# Reshaping a nanobody's loops against a thioredoxin domain

The starting design is a 126-residue nanobody that reaches its target, a thioredoxin domain-containing protein from Thermodesulfobacteriota, with all three CDR loops. Every structure and binding effect here is a prediction, and none of these nanobodies has been made or assayed.

Target sequence: MFTAIQDMDFRSTVQSLETGVIIFVKKLCPHCKNMLKVLEKFQAIIPGVPVFTVDSEECPNSMDLAGVERVPTVCVVKKGEISAQKNGLMNPREMAAFYEAA

Starting nanobody: QVQLVESGGGLVQAGGSLRLSCAASGRITLSTSIGWFRQAPGKEREIVGAIKYFGPSTYYADSVRGRVTISRDYAQNTVYLQMNSLKPEDTAVYYCAAKLKSYGKVLIAPSEVDYWGQGTQVTVSS

This is the structural model for those sequences.
Amino acid sequence: MFTAIQDMDFRSTVQSLETGVIIFVKKLCPHCKNMLKVLEKFQAIIPGVPVFTVDSEECPNSMDLAGVERVPTVCVVKKGEISAQKNGLMNPREMAAFYEAA
Amino acid sequence: QVQLVESGGGLVQAGGSLRLSCAASGRITLSTSIGWFRQAPGKEREIVGAIKYFGPSTYYADSVRGRVTISRDYAQNTVYLQMNSLKPEDTAVYYCAAKLKSYGKVLIAPSEVDYWGQGTQVTVSS
Repeated sequence: MFTAIQDMDFRSTVQSLETGVIIFVKKLCPHCKNMLKVLEKFQAIIPGVPVFTVDSEECPNSMDLAGVERVPTVCVVKKGEISAQKNGLMNPREMAAFYEAA
Repeated sequence: QVQLVESGGGLVQAGGSLRLSCAASGRITLSTSIGWFRQAPGKEREIVGAIKYFGPSTYYADSVRGRVTISRDYAQNTVYLQMNSLKPEDTAVYYCAAKLKSYGKVLIAPSEVDYWGQGTQVTVSS
């Protein structure tokens, strides 16, 4: 279970992270559940990268600030900025490559 | 969608100062870079400078380095271009520009721009 970011904390959380991954999800979303499992395996591949969730239905301002329109969407954060963003599914190797290229 | 409206252009004597404003409306993201370009008659549009709207990253062209500063007012959703020590060569139409998702760097090239303002004329007389 990853840490959930509340809408009011989204900007400050992003800006405080030296590195991290934020995934936008919603309830009753099979692709979101699959991508969350991928992120668990990703953490085994690249240890030390914190992962956070944002509930898209509860966090409309976070969606706007990140420019996210669909879920699941993964954002990579480096040095307090979103450095890459991808909607949809990836496997754990693709997620690791996406993180490193960001 | 984002709309950008420039203001503050006009006629100024060489050596003078001018502050341009770019009011942004619509959806600004945490990754947005906003910058200023200019186009003198018979020349291509060129970068003046740019910032990450929600971050410290900046870029200024060599031709204006040390004479311009870009700042922002979050409450007004406005970006400013302060120009000092103006020269006749600074005469141009100045455009505000935005790239909504500018990952890892600031806006530098016209081809990267998602939204343009309509421009404001700056004329520097000798």

Numbering runs sequentially along each chain, without an antibody scheme. In CDR1, Leu30 rests against the target's helical residues Phe10, Arg11, Val14 and Leu65, while Arg27 pairs with target Asp64. In CDR2, Phe54 lies on target Arg11 and Lys52 pairs with target Glu81. In CDR3, Lys101 links target Gly67 and Gln85, and Tyr103 covers the target strand from Ile82 to Ala84.

Each mutant is built from and compared with the reference, the best design so far. Replacements come in pairs, so their separate effects usually remain uncertain.

## CDR3 and the aromatic contacts

Consider K101R with Y103M. Relative to the starting design, predicted affinity is lowered, and no reliable pose emerges. Arginine keeps the charge of Lys101, but its broader tip may not reproduce the hydrogen bonds to the target's Gly67 backbone and Gln85. Methionine also removes the flat ring covering the strand.

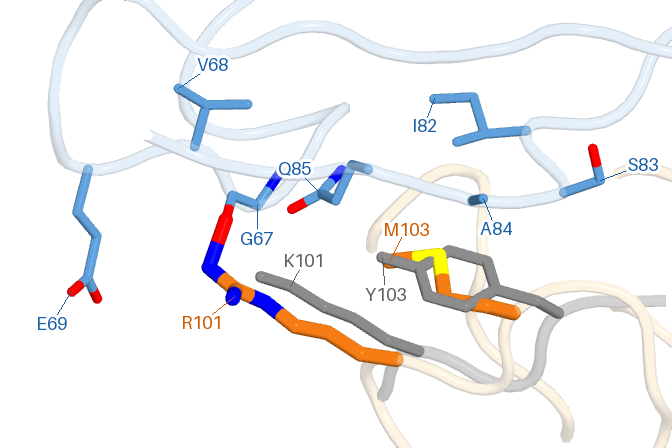
Y103M and K101R near Gly67 and Ile82 to Gln85, with old side chains gray, new ones orange and target residues blue. In every panel, a dashed line is a polar contact in that particular model; a bond that most other predictions lack is treated as absent in the text.

The modelled interaction of the K99Y, P110A mutant loses strength against the reference. Neither original CDR3 residue steadily touches the target, yet the placement becomes uncertain. Contacts do not explain this, though a change in loop shape might.

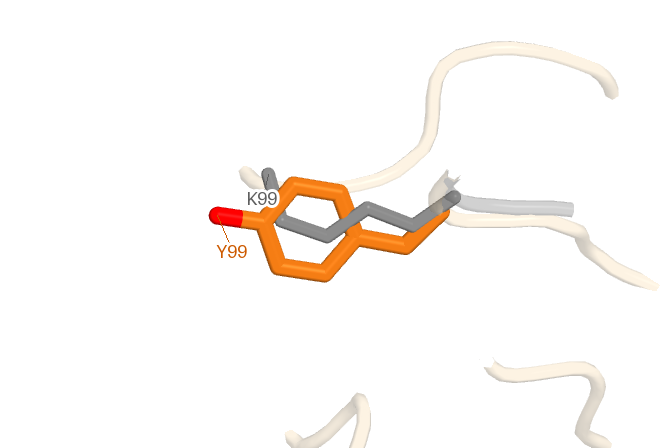
K99Y, with no target residue close enough to draw.

With F54P and P56T, the binder is predicted to bind far less tightly, and its position is unresolved. Phe54 lies against target Arg11 and hydrogen-bonds through its backbone to Gln15, whereas Pro56 only grazes Glu81. Removing the aromatic ring while relocating a rigid proline probably distorts CDR2.

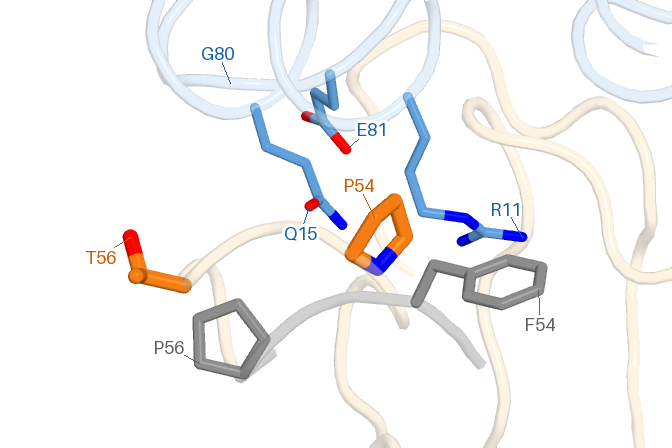
F54P and P56T near target Arg11, Gln15, Gly80 and Glu81.

As far as predicted binding goes, R27G with Y103K is strongly detrimental, leaving no dependable pose. Glycine cannot form Arg27's salt bridge to target Asp64, and lysine brings a charge to the partly nonpolar stretch under Tyr103.

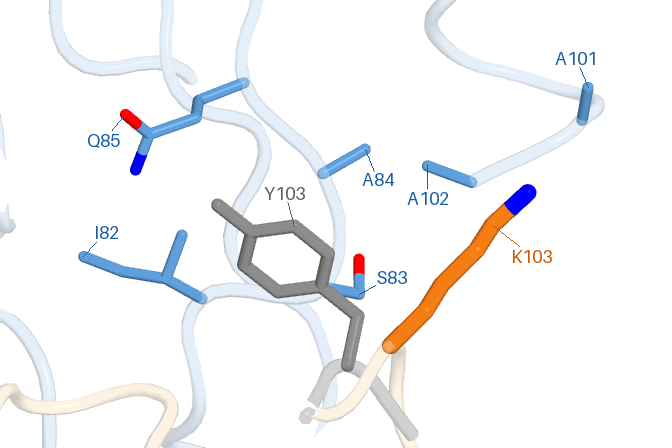
Y103K beside target Ile82 to Gln85, Ala101 and Ala102.

## Around target Glu81 and its strand

Consider K52I with G55Y. Computed affinity is raised. Ile52 gives up the salt bridge and only brushes target Glu81. However, where Gly55 makes no steady contact, tyrosine lies against target Gln15, Gly80 and Glu81 and hydrogen-bonds to the Gly80 backbone. This added surface plausibly outweighs the lost charge pair. The mutant becomes the reference.

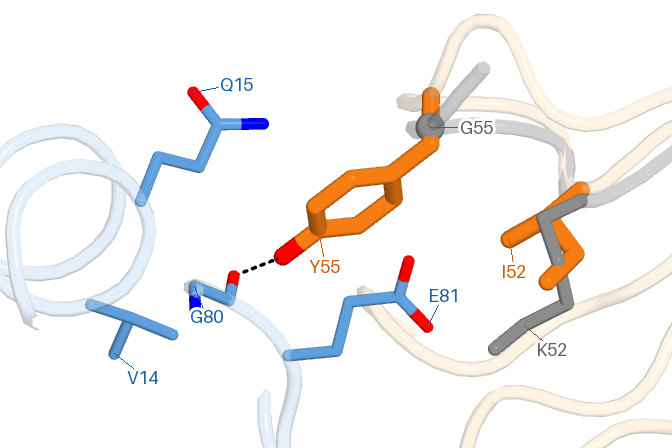
G55Y and K52I near target Val14, Gln15, Gly80 and Glu81.

The predicted interaction of the S31L, Y103W mutant loses much of the reference's strength, and its docking is uncertain. Ser31 in CDR1 just reaches target Ile82, while Tyr103 now spans Ile82 to Gln85. Both replacements add bulk near that strand and may crowd it.

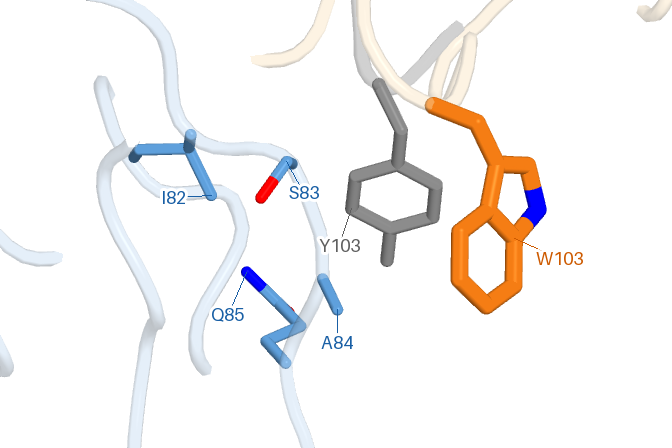
Y103W, laid onto the reference pose, beside target Ile82 to Gln85.

With T29Y and Y103V, the binder appears in the model to bind far more weakly, without a settled position. Tyrosine may be too large where Thr29 skims target Asp64, Leu65 and Gly67. Short, branched valine may fail to reach the strand that Tyr103 covers.

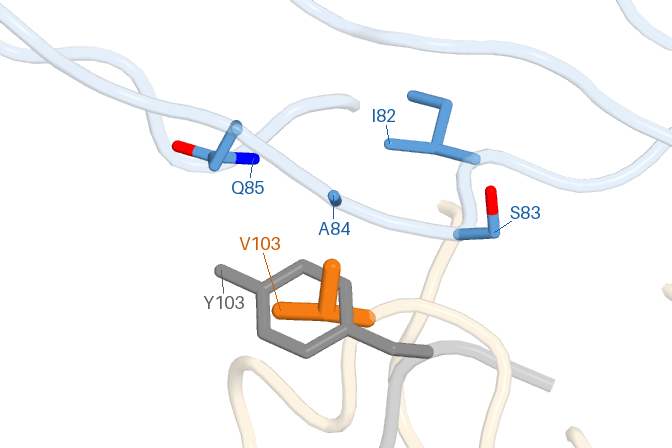
Y103V beside target Ile82 to Gln85.

For predicted binding, I28V with G104S is detrimental. Ser104 packs against target Glu81 and hydrogen-bonds to it, where glycine merely grazes Glu81 and Ile82. Position 28 shifts its faint contact from target Leu65 to Asp64. The contacts do not account for the decline, and they show that an extra hydrogen bond is no guarantee.

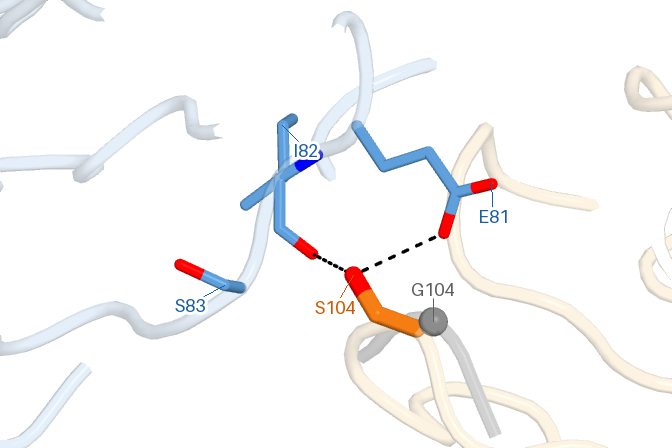
G104S beside target Glu81, Ile82 and Ser83.

Consider I52F with Y55F. Predicted affinity falls sharply, and no trustworthy pose remains. Phe55 keeps the ring but lacks the hydroxyl, the likely donor to the target's Gly80 backbone. Phe52 meanwhile puts a large nonpolar group near acidic Glu81. Either could be responsible.

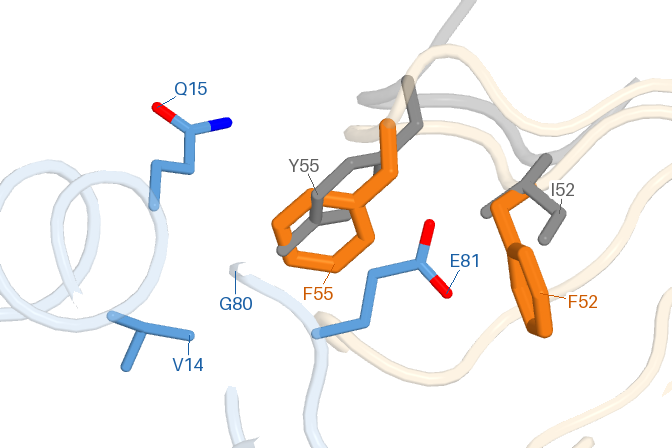
Y55F and I52F near target Val14, Gln15, Gly80 and Glu81.

## The target's helical face

The computed interaction of the S31I, F54W mutant is far weaker than the reference's, with no clear placement. Isoleucine enlarges a small polar residue near target Ile82. Tryptophan could in principle stack on target Arg11 as Phe54 does, but its double ring may not fit.

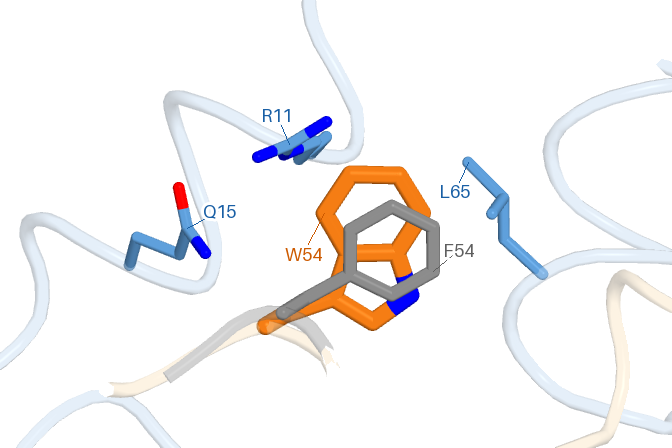
F54W, laid onto the reference pose, near target Arg11, Gln15 and Leu65.

With T29S and S57I, the binder is expected to hold much less tightly, and its pose is undetermined. Thr29 only skims the target around Leu65, and Ser57 hardly reaches Glu81. Such light contacts do not explain so large a loss, although isoleucine offers a carboxylate no polar partner.

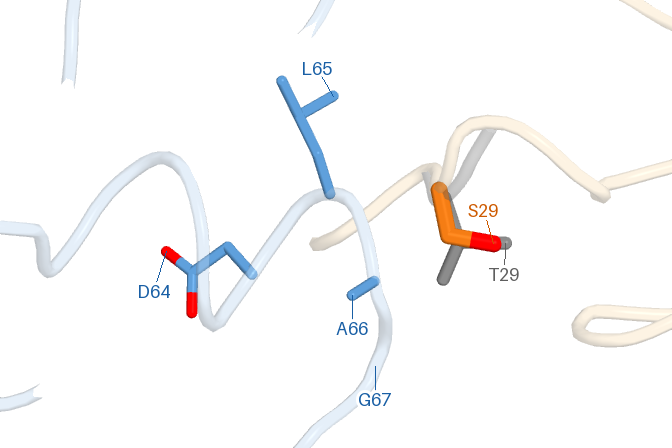
T29S, laid onto the reference pose, beside target Asp64 to Gly67.

In terms of modelled binding, R27N with F54W is highly detrimental, again without a reliable pose. Short, neutral asparagine cannot replace the salt bridge to target Asp64. Both mutants placing tryptophan against Arg11 fare badly, which casts suspicion on it without isolating its effect.

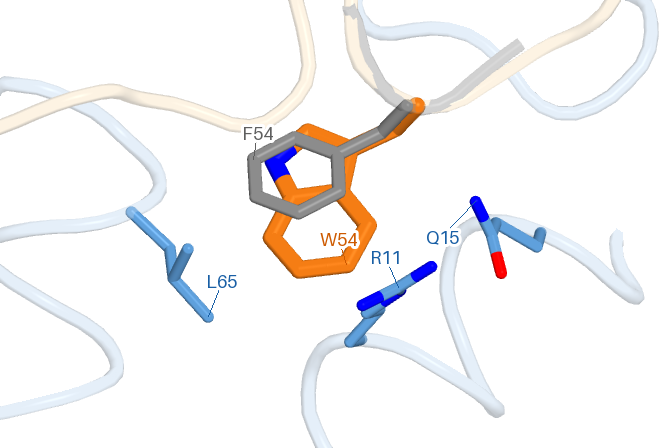
F54W from this pair, laid onto the reference pose, near target Arg11, Gln15 and Leu65.

Consider S31L with S57A. Predicted affinity is lowered, and the nanobody adopts a different pose. Position 31 trades its slight touch on target Ile82 for a backbone hydrogen bond to Arg11, while Ala57 loses the faint contact with Glu81. The shift suggests that leucine is hard to accommodate in the original arrangement.

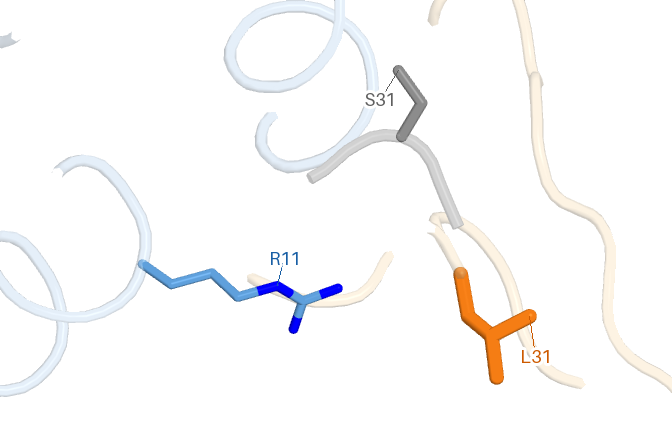
S31L near target Arg11, with the reference binder laid onto the new pose.

The modelled interaction of the L30Y, G104A mutant loses a great deal of strength, and its placement is unclear. Leu30 nestles among target Phe10, Arg11, Val14 and Leu65, sharing a backbone hydrogen bond with Leu65. Tyrosine may overfill that site, while alanine could restrict CDR3 beside target Ile82.

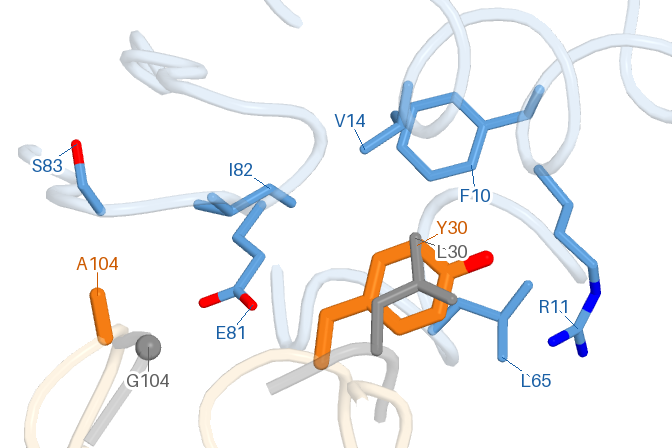
L30Y and G104A near target Phe10, Arg11, Val14, Leu65 and Glu81 to Ser83.

With L30G and Y103N, the binder is predicted to bind far less tightly and finds no convincing pose. Glycine leaves the hydrophobic site between the helices empty, and asparagine puts a small polar group on the strand. Two substantial packing side chains disappear together.

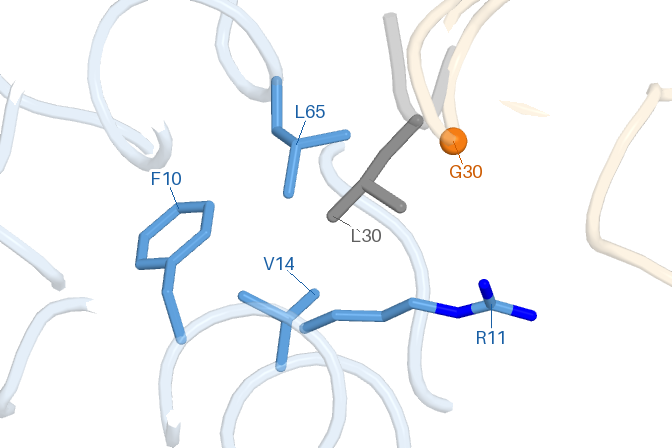
L30G, laid onto the reference pose, near target Phe10, Arg11, Val14 and Leu65.

## The stretch from target Gly80 to Gln85

As far as predicted binding goes, I28F with Y103L is beneficial. Leu103 meets target Ile82, Ser83 and Gln85 but gives up tyrosine's contact with Ala84. Phe28 has no steady partner, whereas isoleucine brushes target Leu65. Leu30 also loses target Phe10, and Tyr55 loses Gln15, so the contacts do not explain the gain. Leucine may fit the strand better, or Phe28 may support CDR1. Both enter the reference.

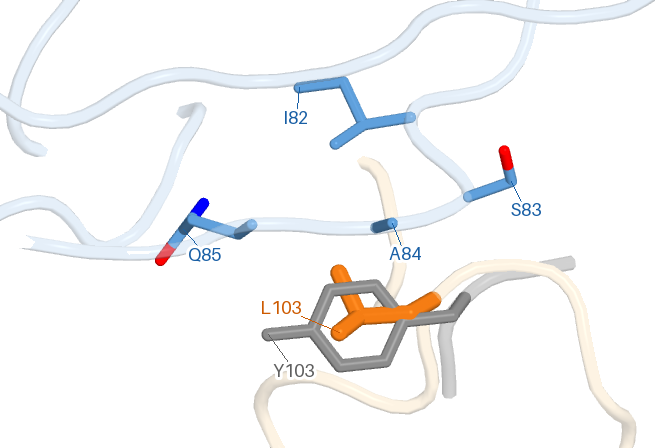
Y103L beside target Ile82 to Gln85.

The computed interaction of the Y55G, L103Y mutant, which restores two starting residues, is much weaker than the reference's. Gly55 only grazes target Glu81, losing the packing and hydrogen bond at Gly80. Tyr103 keeps only Gln85 of leucine's partners, and Lys101 loses its bond to that residue. Added contacts, from Leu30 to target Phe10 and Ile82 and from Ile52 to Glu81, evidently do not compensate.

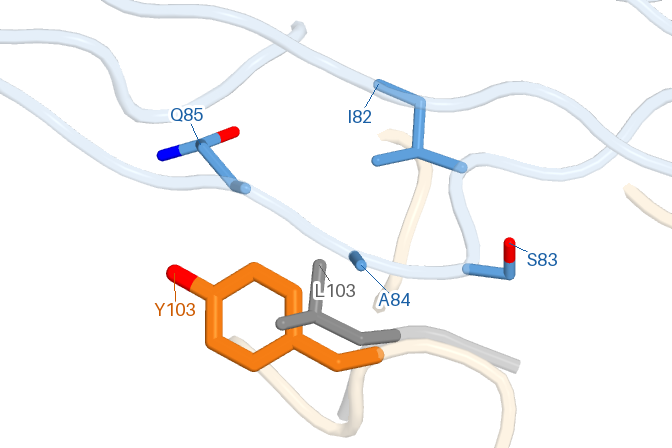
L103Y beside target Ile82 to Gln85.

With I52K and S57R, the binder is predicted to bind more tightly. Both original residues scarcely reach target Glu81. Now each forms a salt bridge with it, and Arg57 packs against it too, so charge complementarity is the likely benefit. Leu30 regains target Phe10, while Leu103 lets go of Gln85. This mutant is the new reference.

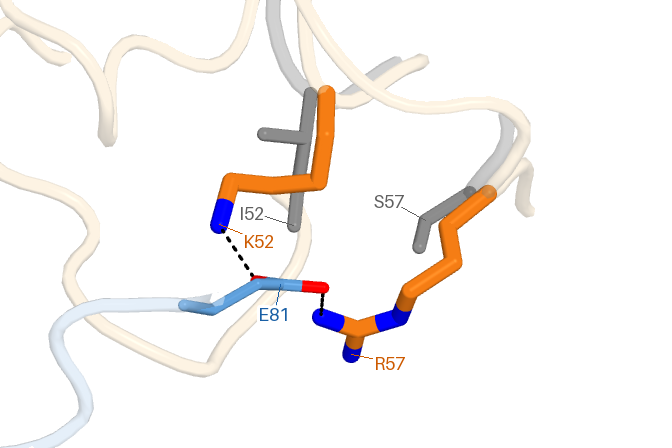
S57R and I52K around target Glu81.

For modelled binding, T29G with Y55S is detrimental. Ser55 touches and hydrogen-bonds to target Glu81 but lacks tyrosine's reach to Gln15 and Gly80. Gly29 still skims target Asp64 and Leu65, yet Arg27 loses its salt bridge to Asp64, perhaps because CDR1 loosens. A backbone hydrogen bond gained from Phe54 to target Gln15 does not make up the difference.

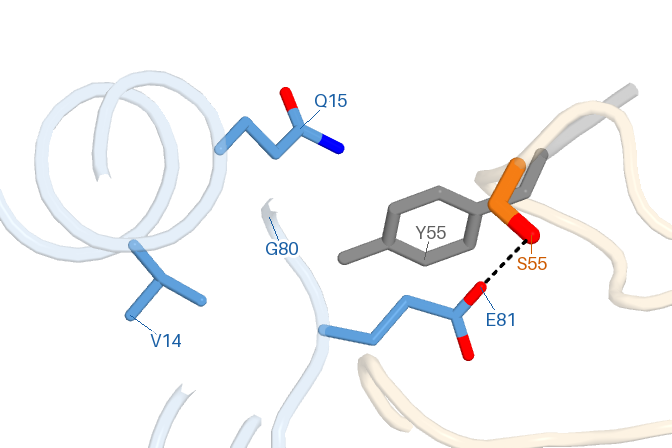
Y55S near target Val14, Gln15, Gly80 and Glu81.

## The assembled interface

The best design carries I28F, G55Y, S57R and Y103L, with Lys52 back in place. It is predicted to bind far better than the start, with a confidently modelled interface.

Final nanobody: QVQLVESGGGLVQAGGSLRLSCAASGRFTLSTSIGWFRQAPGKEREIVGAIKYFYPRTYYADSVRGRVTISRDYAQNTVYLQMNSLKPEDTAVYYCAAKLKSLGKVLIAPSEVDYWGQGTQVTVSS

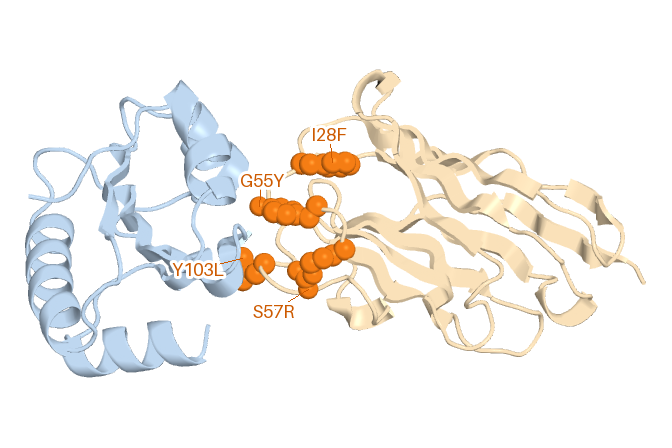
The final complex, with the target pale blue, the binder pale orange and side chains that differ from the start as orange spheres.

On the target's helices, the predictions favor a medium-sized aliphatic residue, Leu30, among Phe10, Arg11, Val14 and Leu65. It is flanked by the ring of Phe54 on target Arg11 and the positive charge of Arg27 at target Asp64.

Around target Glu81, they favor two long basic side chains, Lys52 and Arg57, alongside Tyr55, which supplies both a packing surface and a hydrogen bond to the Gly80 backbone. In CDR3, they favor Lys101 linking target Gly67 and Gln85, Leu103 resting on Ser83, and Gly104, whose backbone now hydrogen-bonds to that of target Ile82.

With the caution that every replacement has a partner, the predictions argue against enlarging binder positions 30, 31 and 54, removing the charge at 27, replacing Tyr55 or Gly104, and putting short, charged or very bulky side chains at 103.